Antibody Fv designs against a Cellvibrionaceae acyl-CoA thioesterase

The target is an acyl-CoA thioesterase from Cellvibrionaceae: MSIDIITPRFCETDALGHINNVSYAAWLEQGRTGFFTRNAPHKHSPLMLVKLEINYRHESFHGTDVEVHTHLTKLGNSTFTLAQTIFQKQVVVVEAISVLVRFDSQNKRSLPFDDVSRAHWSALLK

The starting Fv, with each chain numbered sequentially, is: VH: QVQLVQSGAEVKKPGSSVKVSCKASGGSFSYAFVSWVRQAPGQGLEWMGSILPLLGLTNYAQKFQGRVTITADESTSTAYMELSSLRSEDTAVYYCARPDKVYSEHWGQGTLVTVSS VL: DIQMTQSPSSVSASVGDRVTITCRASQGIRSGLNWYQQKPGKAPKLLIYAISKLASGVPSRFSGSGSGTDFTLTISSLQPEDFATYYCQQDRRLQTFGQGTKVEIK

Predicted structure:
Amino acid sequence: MSIDIITPRFCETDALGHINNVSYAAWLEQGRTGFFTRNAPHKHSPLMLVKLEINYRHESFHGTDVEVHTHLTKLGNSTFTLAQTIFQKQVVVVEAISVLVRFDSQNKRSLPFDDVSRAHWSALLK
Amino acid sequence: QVQLVQSGAEVKKPGSSVKVSCKASGGSFSYAFVSWVRQAPGQGLEWMGSILPLLGLTNYAQKFQGRVTITADESTSTAYMELSSLRSEDTAVYYCARPDKVYSEHWGQGTLVTVSS
Amino acid sequence: DIQMTQSPSSVSASVGDRVTITCRASQGIRSGLNWYQQKPGKAPKLLIYAISKLASGVPSRFSGSGSGTDFTLTISSLQPEDFATYYCQQDRRLQTFGQGTKVEIK
Repeated sequence: MSIDIITPRFCETDALGHINNVSYAAWLEQGRTGFFTRNAPHKHSPLMLVKLEINYRHESFHGTDVEVHTHLTKLGNSTFTLAQTIFQKQVVVVEAISVLVRFDSQNKRSLPFDDVSRAHWSALLK
Repeated sequence: QVQLVQSGAEVKKPGSSVKVSCKASGGSFSYAFVSWVRQAPGQGLEWMGSILPLLGLTNYAQKFQGRVTITADESTSTAYMELSSLRSEDTAVYYCARPDKVYSEHWGQGTLVTVSS
Repeated sequence: DIQMTQSPSSVSASVGDRVTITCRASQGIRSGLNWYQQKPGKAPKLLIYAISKLASGVPSRFSGSGSGTDFTLTISSLQPEDFATYYCQQDRRLQTFGQGTKVEIK
């Protein structure tokens, strides 16, 4: 479980004071960055986001911090599947599923986990 | 509109356990934490813990860690708080509380638990 | 756990008075400060969340302010229905209530 705390900015709200849906995608990205920064080895392959599913459960507002919770739910051959939840106070605002692929930019193809990398990440599965 | 209805008053002996229920109606039960707060006679409010029904995620106050168990049943929209090894100082009104939205919060009517020999 | 210290423990006041209640956290809680009102025999009611934001249906005579560790609830002109006990509460890390401030008729 990785937790990232974000202070919503006024520019992230619509005219009614509710957080616009594009801002949630940005917050989810911050959460993924935090997850990999805390858990990745010194050097790791580039990652590409290939799927983001966002379910909007409740409205949120400027003036109160949000928490982005991120955890690993699945390892594929070359992919991470992350479950992410955004809380504001005691309320679930967003549920999301993110799929990222390990990428070999030189050969323009996915990069399968080796045994060492798979063992490392498997210990974080929730 | 969210309503929280709690189980009725209980009288318990020291050393026993009590389980208080909190049934929610209206709103989205699974997507907000249900909190349990108690208040002994003439005393202030004391948070005991909470649960997010969506994930079964629980948080407990350090004081109650090991004696309190909070659970939720999504199919009945009911949260439960169980307190074990009861003592006379556990005599209190026990409340459940849940947000409807960030700026609104609903409380149950309270459940009096009396612990006496 | 974050400790919340409220002062004063009680206030004796008349209708129309300005009432100020303070709350101090043992460590920084950012925007995680809320205020509750409780009348005898009733469940608490959320008044203010996120330091200064009014909860649904709360009159504008209530206001909250502060930052970091020091926070204030103000009732600008006390009404008969405002005689109650007031609690601050932090929800930054777990939850902790202050010990309460009773506002009584002078």

All structures, and all verdicts on whether a substitution helps or harms binding, come from computation rather than measurement.

The first variant, heavy F33Y/light D91E, comes out behind the starting design, which remains the reference. In that design, heavy Phe33 lies against target Phe87 and Gln90 and shares a backbone hydrogen bond with the latter, while light Asp91 forms a salt bridge with target Lys89. Both substitutions are conservative, yet the variant cannot be placed reliably, so the cause is unclear.

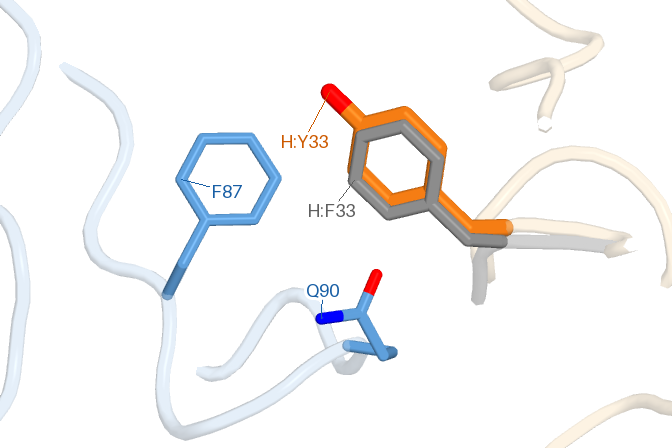
Heavy F33Y overlaid on the reference pose near target Phe87 and Gln90, with the old side chain gray, the new one orange and target residues blue. Here and below, any dashes link polar atoms that lie close in one sampled model; only those that persist from model to model count as bonds in the text.

Heavy A32W/P99T is predicted to diminish binding. Heavy Ala32 only grazes target Gln90, whereas heavy Pro99 rests on target Gln90 and Val91. Tryptophan adds much bulk and losing proline may loosen CDR-H3, but there is no dependable model to test either idea.

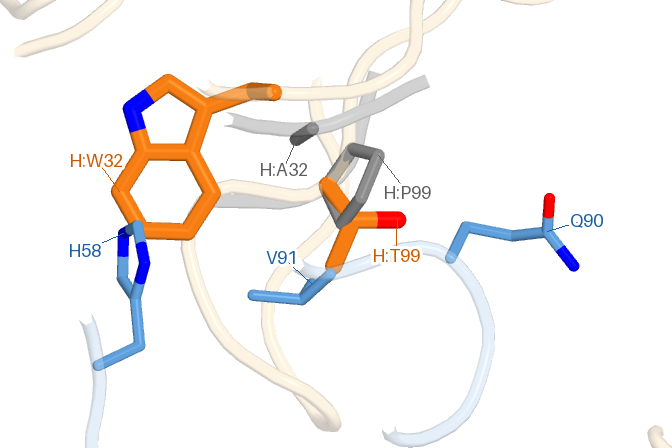
Heavy A32W/P99T overlaid on the reference pose, with target His58, Gln90 and Val91.

Heavy L54P/light R30N is inferior by the score. Heavy Leu54 contacts target Glu95, and light Arg30 makes a hydrogen bond to target Thr7 and a salt bridge with target Asp65. The new contacts are uncertain, though neutral asparagine cannot keep that charge pair and proline could distort CDR-H2.

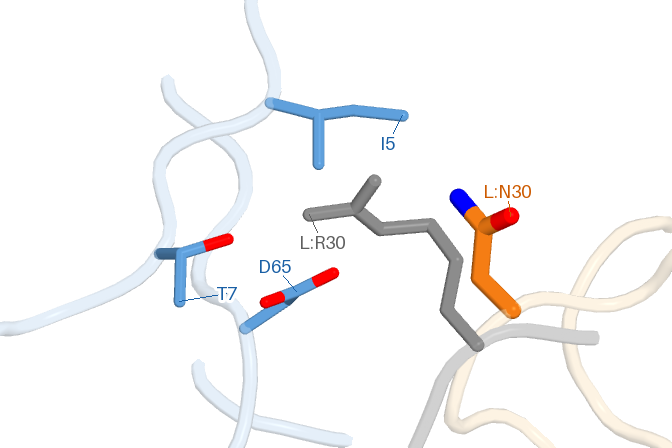
Light R30N beside target Ile5, Thr7 and Asp65.

With heavy F33L/Y103D, the design falls behind in the prediction. It gives up two aromatic rings, one against target Phe87 and Gln90 and the other against target Phe61. Poorer nonpolar packing is plausible, but the variant's placement is too uncertain to confirm it.

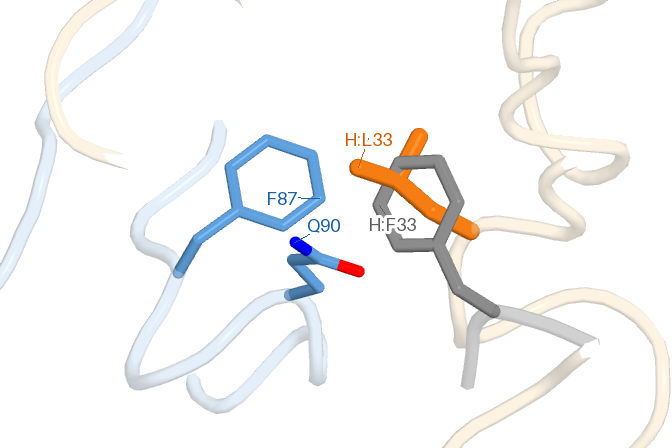
Heavy F33L beside target Phe87 and Gln90.

Predicted binding drops with heavy Y31E/K101S. Heavy Tyr31 lies along target Arg57 and Val92 and hydrogen bonds to the latter backbone to backbone, while heavy Lys101 scarcely reaches target Val91. Losing the tyrosine's broad surface seems the likelier cost, although no trustworthy pose emerges.

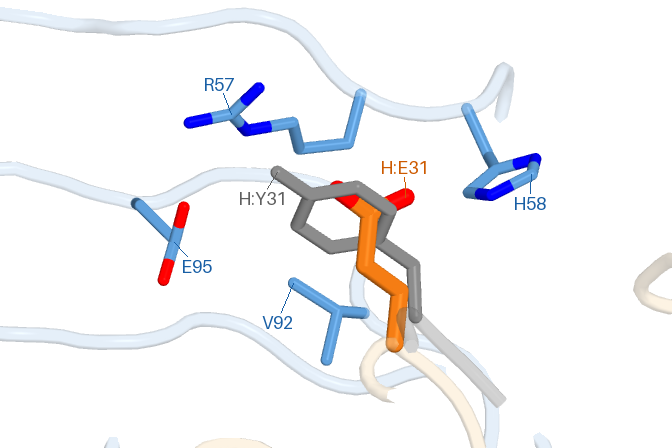
Heavy Y31E among target Arg57, His58, Val92 and Glu95.

Heavy S35N/Y103G comes out ahead in the prediction and becomes the reference. Heavy Ser35 has no lasting target contact, but the longer asparagine hydrogen bonds to target Gln90, whose amide makes a natural partner. Heavy Gly103 surrenders the tyrosine's contact with target Phe61. Meanwhile, light Ser31 gains packing and a hydrogen bond with target Thr64, and light Lys53 bonds to the backbone of target His62. Removing the ring may let the light chain settle differently, but neither substitution can be credited alone.

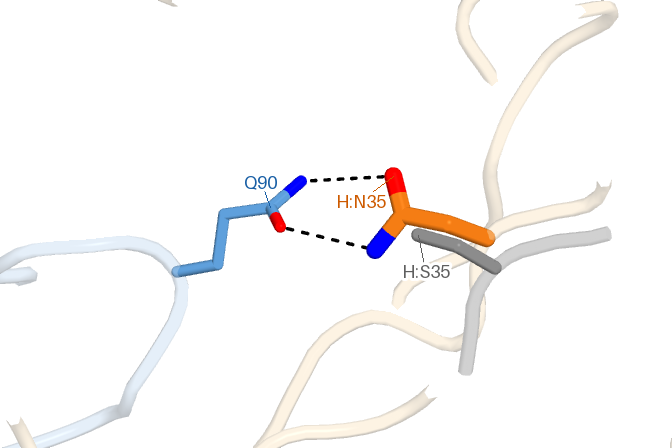
Heavy S35N beside target Gln90.

Heavy Y31W/light G32I is far inferior to this reference by the score. It enlarges both heavy Tyr31, already seated on target Arg57 and Val92, and light Gly32, which just brushes target Lys89. Either site might become crowded, but the new arrangement cannot be modelled with confidence.

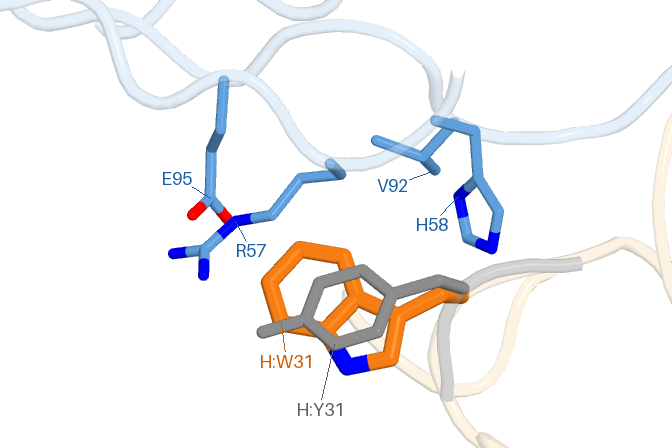
Heavy Y31W among target Arg57, His58, Val92 and Glu95.

Heavy A32F/light Y49Q is predicted to boost binding, and both substitutions are carried forward. Where alanine hardly meets the target, heavy Phe32 packs against target His58 and Val91, apparently filling spare room. Light Gln49, a framework residue, lies against target Lys89, which the tyrosine only skims. Heavy Tyr31 also gains contact with target His58 and hydrogen bonds to target Arg57 and Glu95. These gains seem to outweigh the loss of light Ser31's contacts with target Thr64 and of a backbone hydrogen bond between heavy Asp100 and target His58.

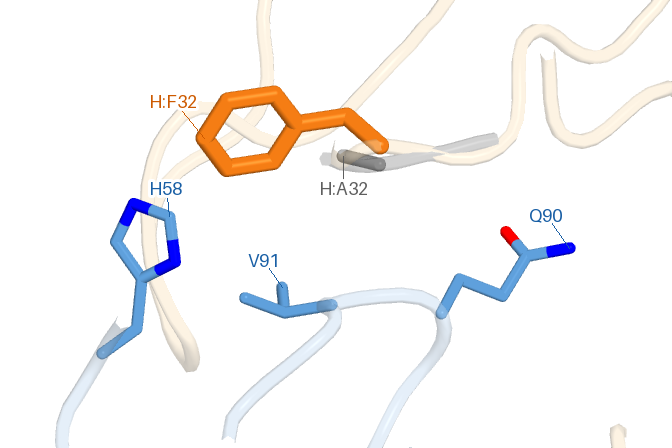
Heavy A32F beside target His58, Gln90 and Val91.

Heavy Y31I/light D91G lands far behind in the prediction. Heavy Ile31 keeps the packing and backbone bond but loses the hydrogen bonds to target Arg57 and Glu95. Light Gly91 abandons the salt bridge with target Lys89, which also loses contact with heavy Val102 and light Gln49, and the bond from light Lys53 to target His62 disappears. The pattern suggests that light Asp91 helps organize the interface around the target lysine.

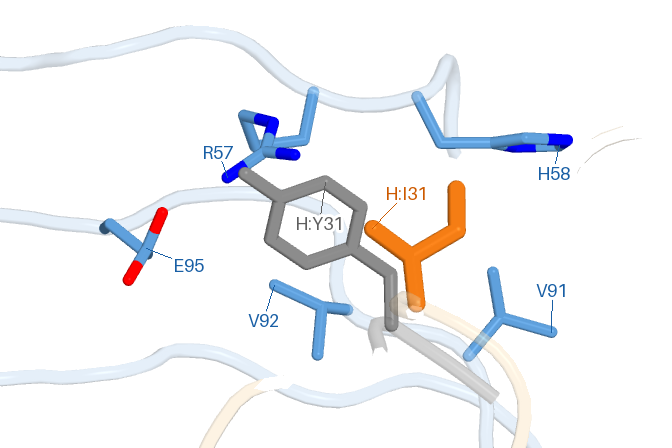
Heavy Y31I among target Arg57, His58, Val91, Val92 and Glu95.

Heavy F33W/E105M is predicted to diminish binding sharply, and its pose is unresolved. Because heavy Glu105 has no stable target contact, suspicion falls on the larger ring beside target Phe87 and Gln90, though an indirect effect on CDR-H3 remains possible.

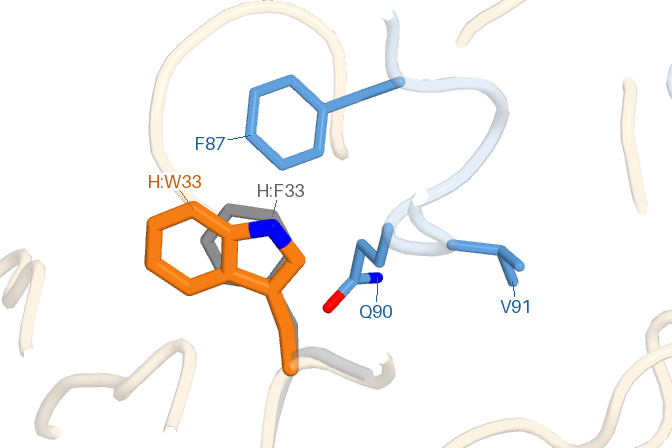
Heavy F33W beside target Phe87, Gln90 and Val91.

By the score, heavy F33W/light S31N is far inferior. Heavy Trp33 retains the phenylalanine's contacts, light Asn31 bonds to the backbone of target Gly63 as serine does, and heavy Leu57 gains a contact with target Met1. These contacts do not explain the decline.

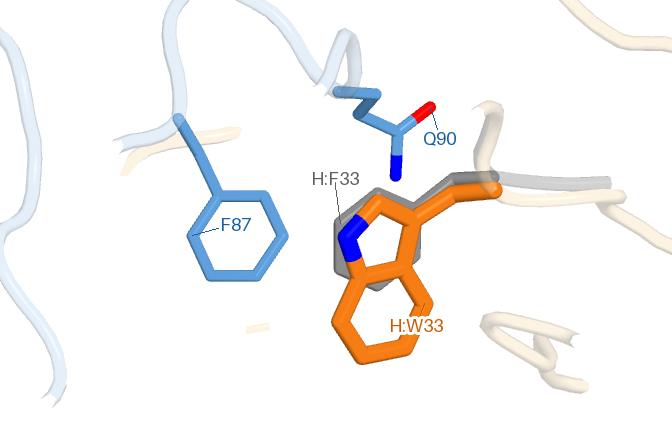
Heavy F33W beside target Phe87 and Gln90.

A large loss of binding is predicted for heavy L52F/V102S. In the reference, heavy Leu52 fits against target Phe87 and Val92, and heavy Val102 against target Phe61, Lys89 and Val91. Phenylalanine could overfill the first site and serine leave the second poorly covered, but no reliable structure settles the question.

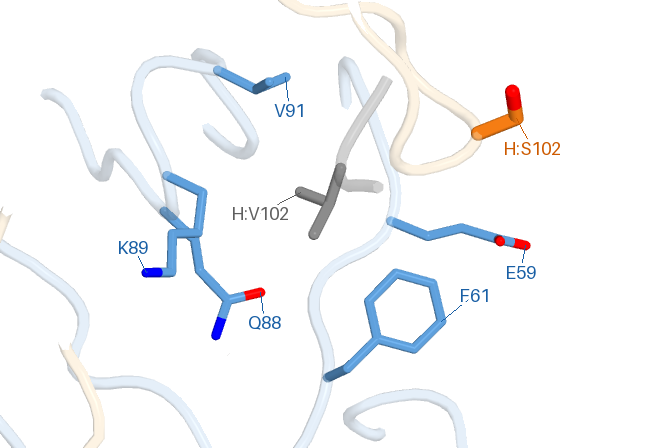
Heavy V102S overlaid on the reference pose, with target Glu59, Phe61, Gln88, Lys89 and Val91.

Heavy F32V/light Q49Y comes out behind in the prediction. Heavy Val32 still touches target Val91 but no longer reaches target His58, and the restored light Tyr49 has no steady hold on target Lys89. Heavy Val102 also leaves that lysine, and heavy Tyr31 loses its bond to target Arg57. This supports the reference pair without separating their contributions.

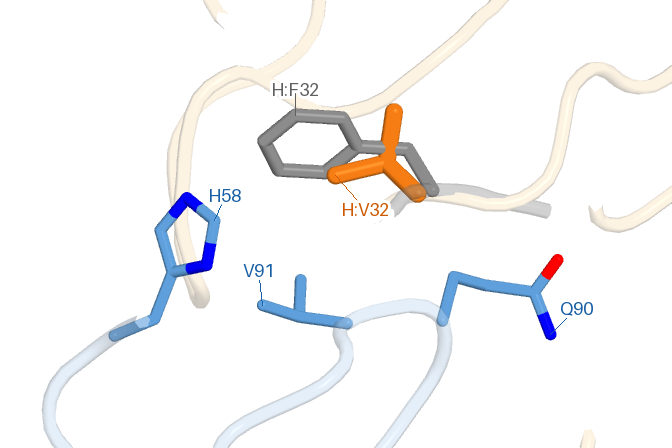
Heavy F32V beside target His58, Gln90 and Val91.

Heavy F32S/light R30H is expected to diminish binding. Small, polar heavy Ser32 makes only glancing contact with target Gln90 and Val91, while light His30 loses the arginine's links to target Thr7 and Asp65. Heavy Tyr31 also loses its bond to target Arg57 and contact with target His58, and light Lys53 its bond to target His62. Both replacements may simply lack reach.

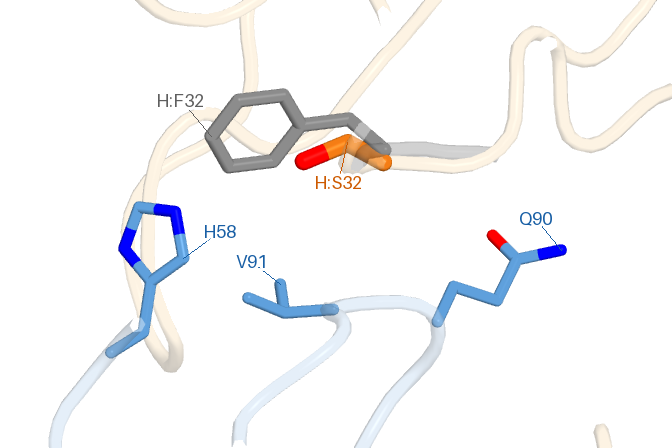
Heavy F32S beside target His58, Gln90 and Val91.

Heavy S30R/Y31L is superior by the score and takes over as the reference. Heavy Ser30 has no stable partner, whereas the arginine forms a salt bridge with target Glu95, despite the like charge of target Arg57 nearby. Heavy Leu31 lacks the tyrosine's side-chain hydrogen bonds but preserves its packing on target Arg57, His58 and Val92 and its backbone bond. The new charge pair may compensate. Since isoleucine preserves the same contacts, the earlier heavy Y31I/light D91G loss may owe much to the missing aspartate.

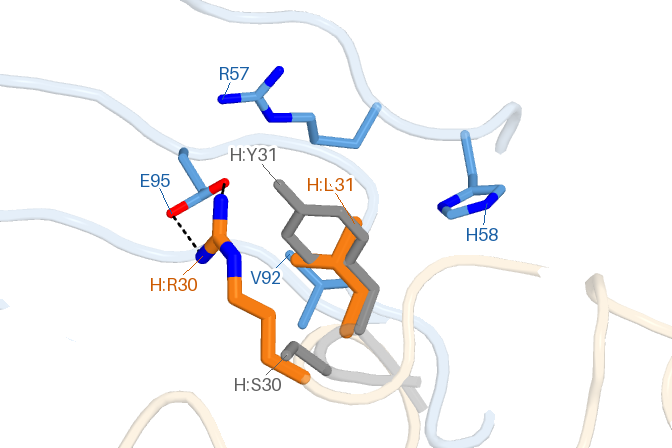
Heavy S30R/Y31L among target Arg57, His58, Val92 and Glu95.

Heavy N35Y/light Q49R trails far behind in the prediction. A bulky ring replaces the amide bonded to target Gln90, and a positive charge replaces the neutral neighbor of target Lys89. Crowding and repulsion are reasonable guesses, as the variant has no well-defined pose.

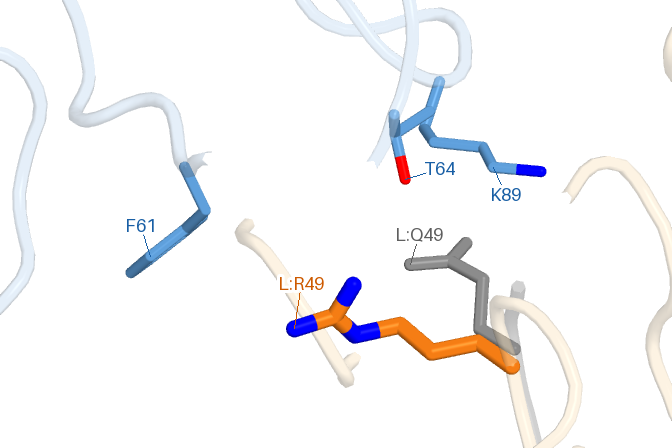
Light Q49R overlaid on the reference pose, with target Phe61, Thr64 and Lys89.

Heavy F33W/L57R is predicted to diminish binding greatly. Heavy Trp33 keeps the contacts with target Phe87 and Gln90. Heavy Arg57 touches target Met1 and hydrogen bonds to target His69, where leucine has only marginal contacts. Nothing here accounts for the loss, but heavy F33W fares very poorly with three different partners, which implicates the tryptophan.

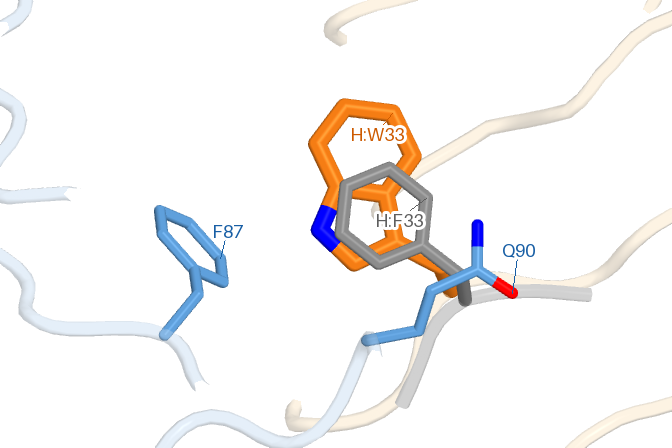
Heavy F33W with target Phe87 and Gln90.

The best design overall carries heavy S30R/Y31L/A32F/S35N/Y103G and light Y49Q. It comes out far ahead of the start in the prediction, with an interface modelled at moderate confidence. Its sequence is: VH: QVQLVQSGAEVKKPGSSVKVSCKASGGSFRLFFVNWVRQAPGQGLEWMGSILPLLGLTNYAQKFQGRVTITADESTSTAYMELSSLRSEDTAVYYCARPDKVGSEHWGQGTLVTVSS VL: DIQMTQSPSSVSASVGDRVTITCRASQGIRSGLNWYQQKPGKAPKLLIQAISKLASGVPSRFSGSGSGTDFTLTISSLQPEDFATYYCQQDRRLQTFGQGTKVEIK

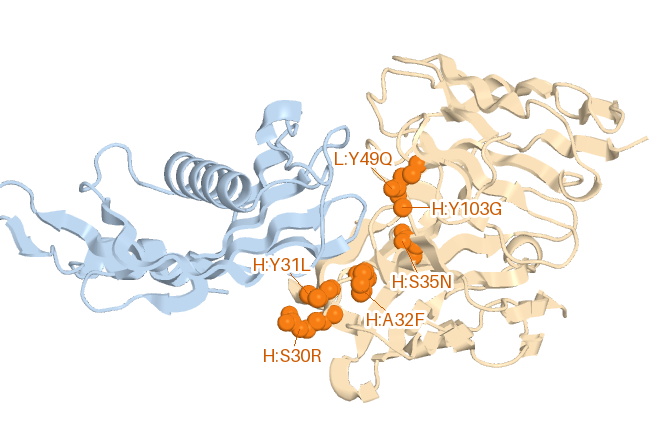
The whole final complex, with the target pale blue, the binder pale orange and side chains that differ from the start as orange spheres.

The predictions favor a binder whose CDR-H1 runs along target Gln90 to Val92, held by backbone hydrogen bonds from heavy positions 31 and 33. Substitutions always come in pairs here, so individual preferences are inferences. On the heavy chain, they point to Arg30 for target Glu95, Leu31 for packing around target Val92, Phe32 for target His58 and Val91, Phe33 for target Phe87, and Asn35 for target Gln90. Heavy Leu52, Leu54, Pro99 and Val102 supply the surrounding nonpolar surface, while the ring at heavy 103 is dispensable alongside heavy Asn35.

On the light chain, the predictions favor acidic Asp91 and neutral Gln49 around target Lys89, with light Arg30 facing target Asp65. Light Arg92 also pairs with that aspartate in the final model, and light Lys53 bonds to the backbone of target His62. The predictions argue against replacing heavy Phe33, placing tryptophan at heavy 31 to 33, shrinking heavy Phe32, adding rings at heavy 35 or 52, removing the light chain's salt bridges, or setting a positive charge beside target Lys89.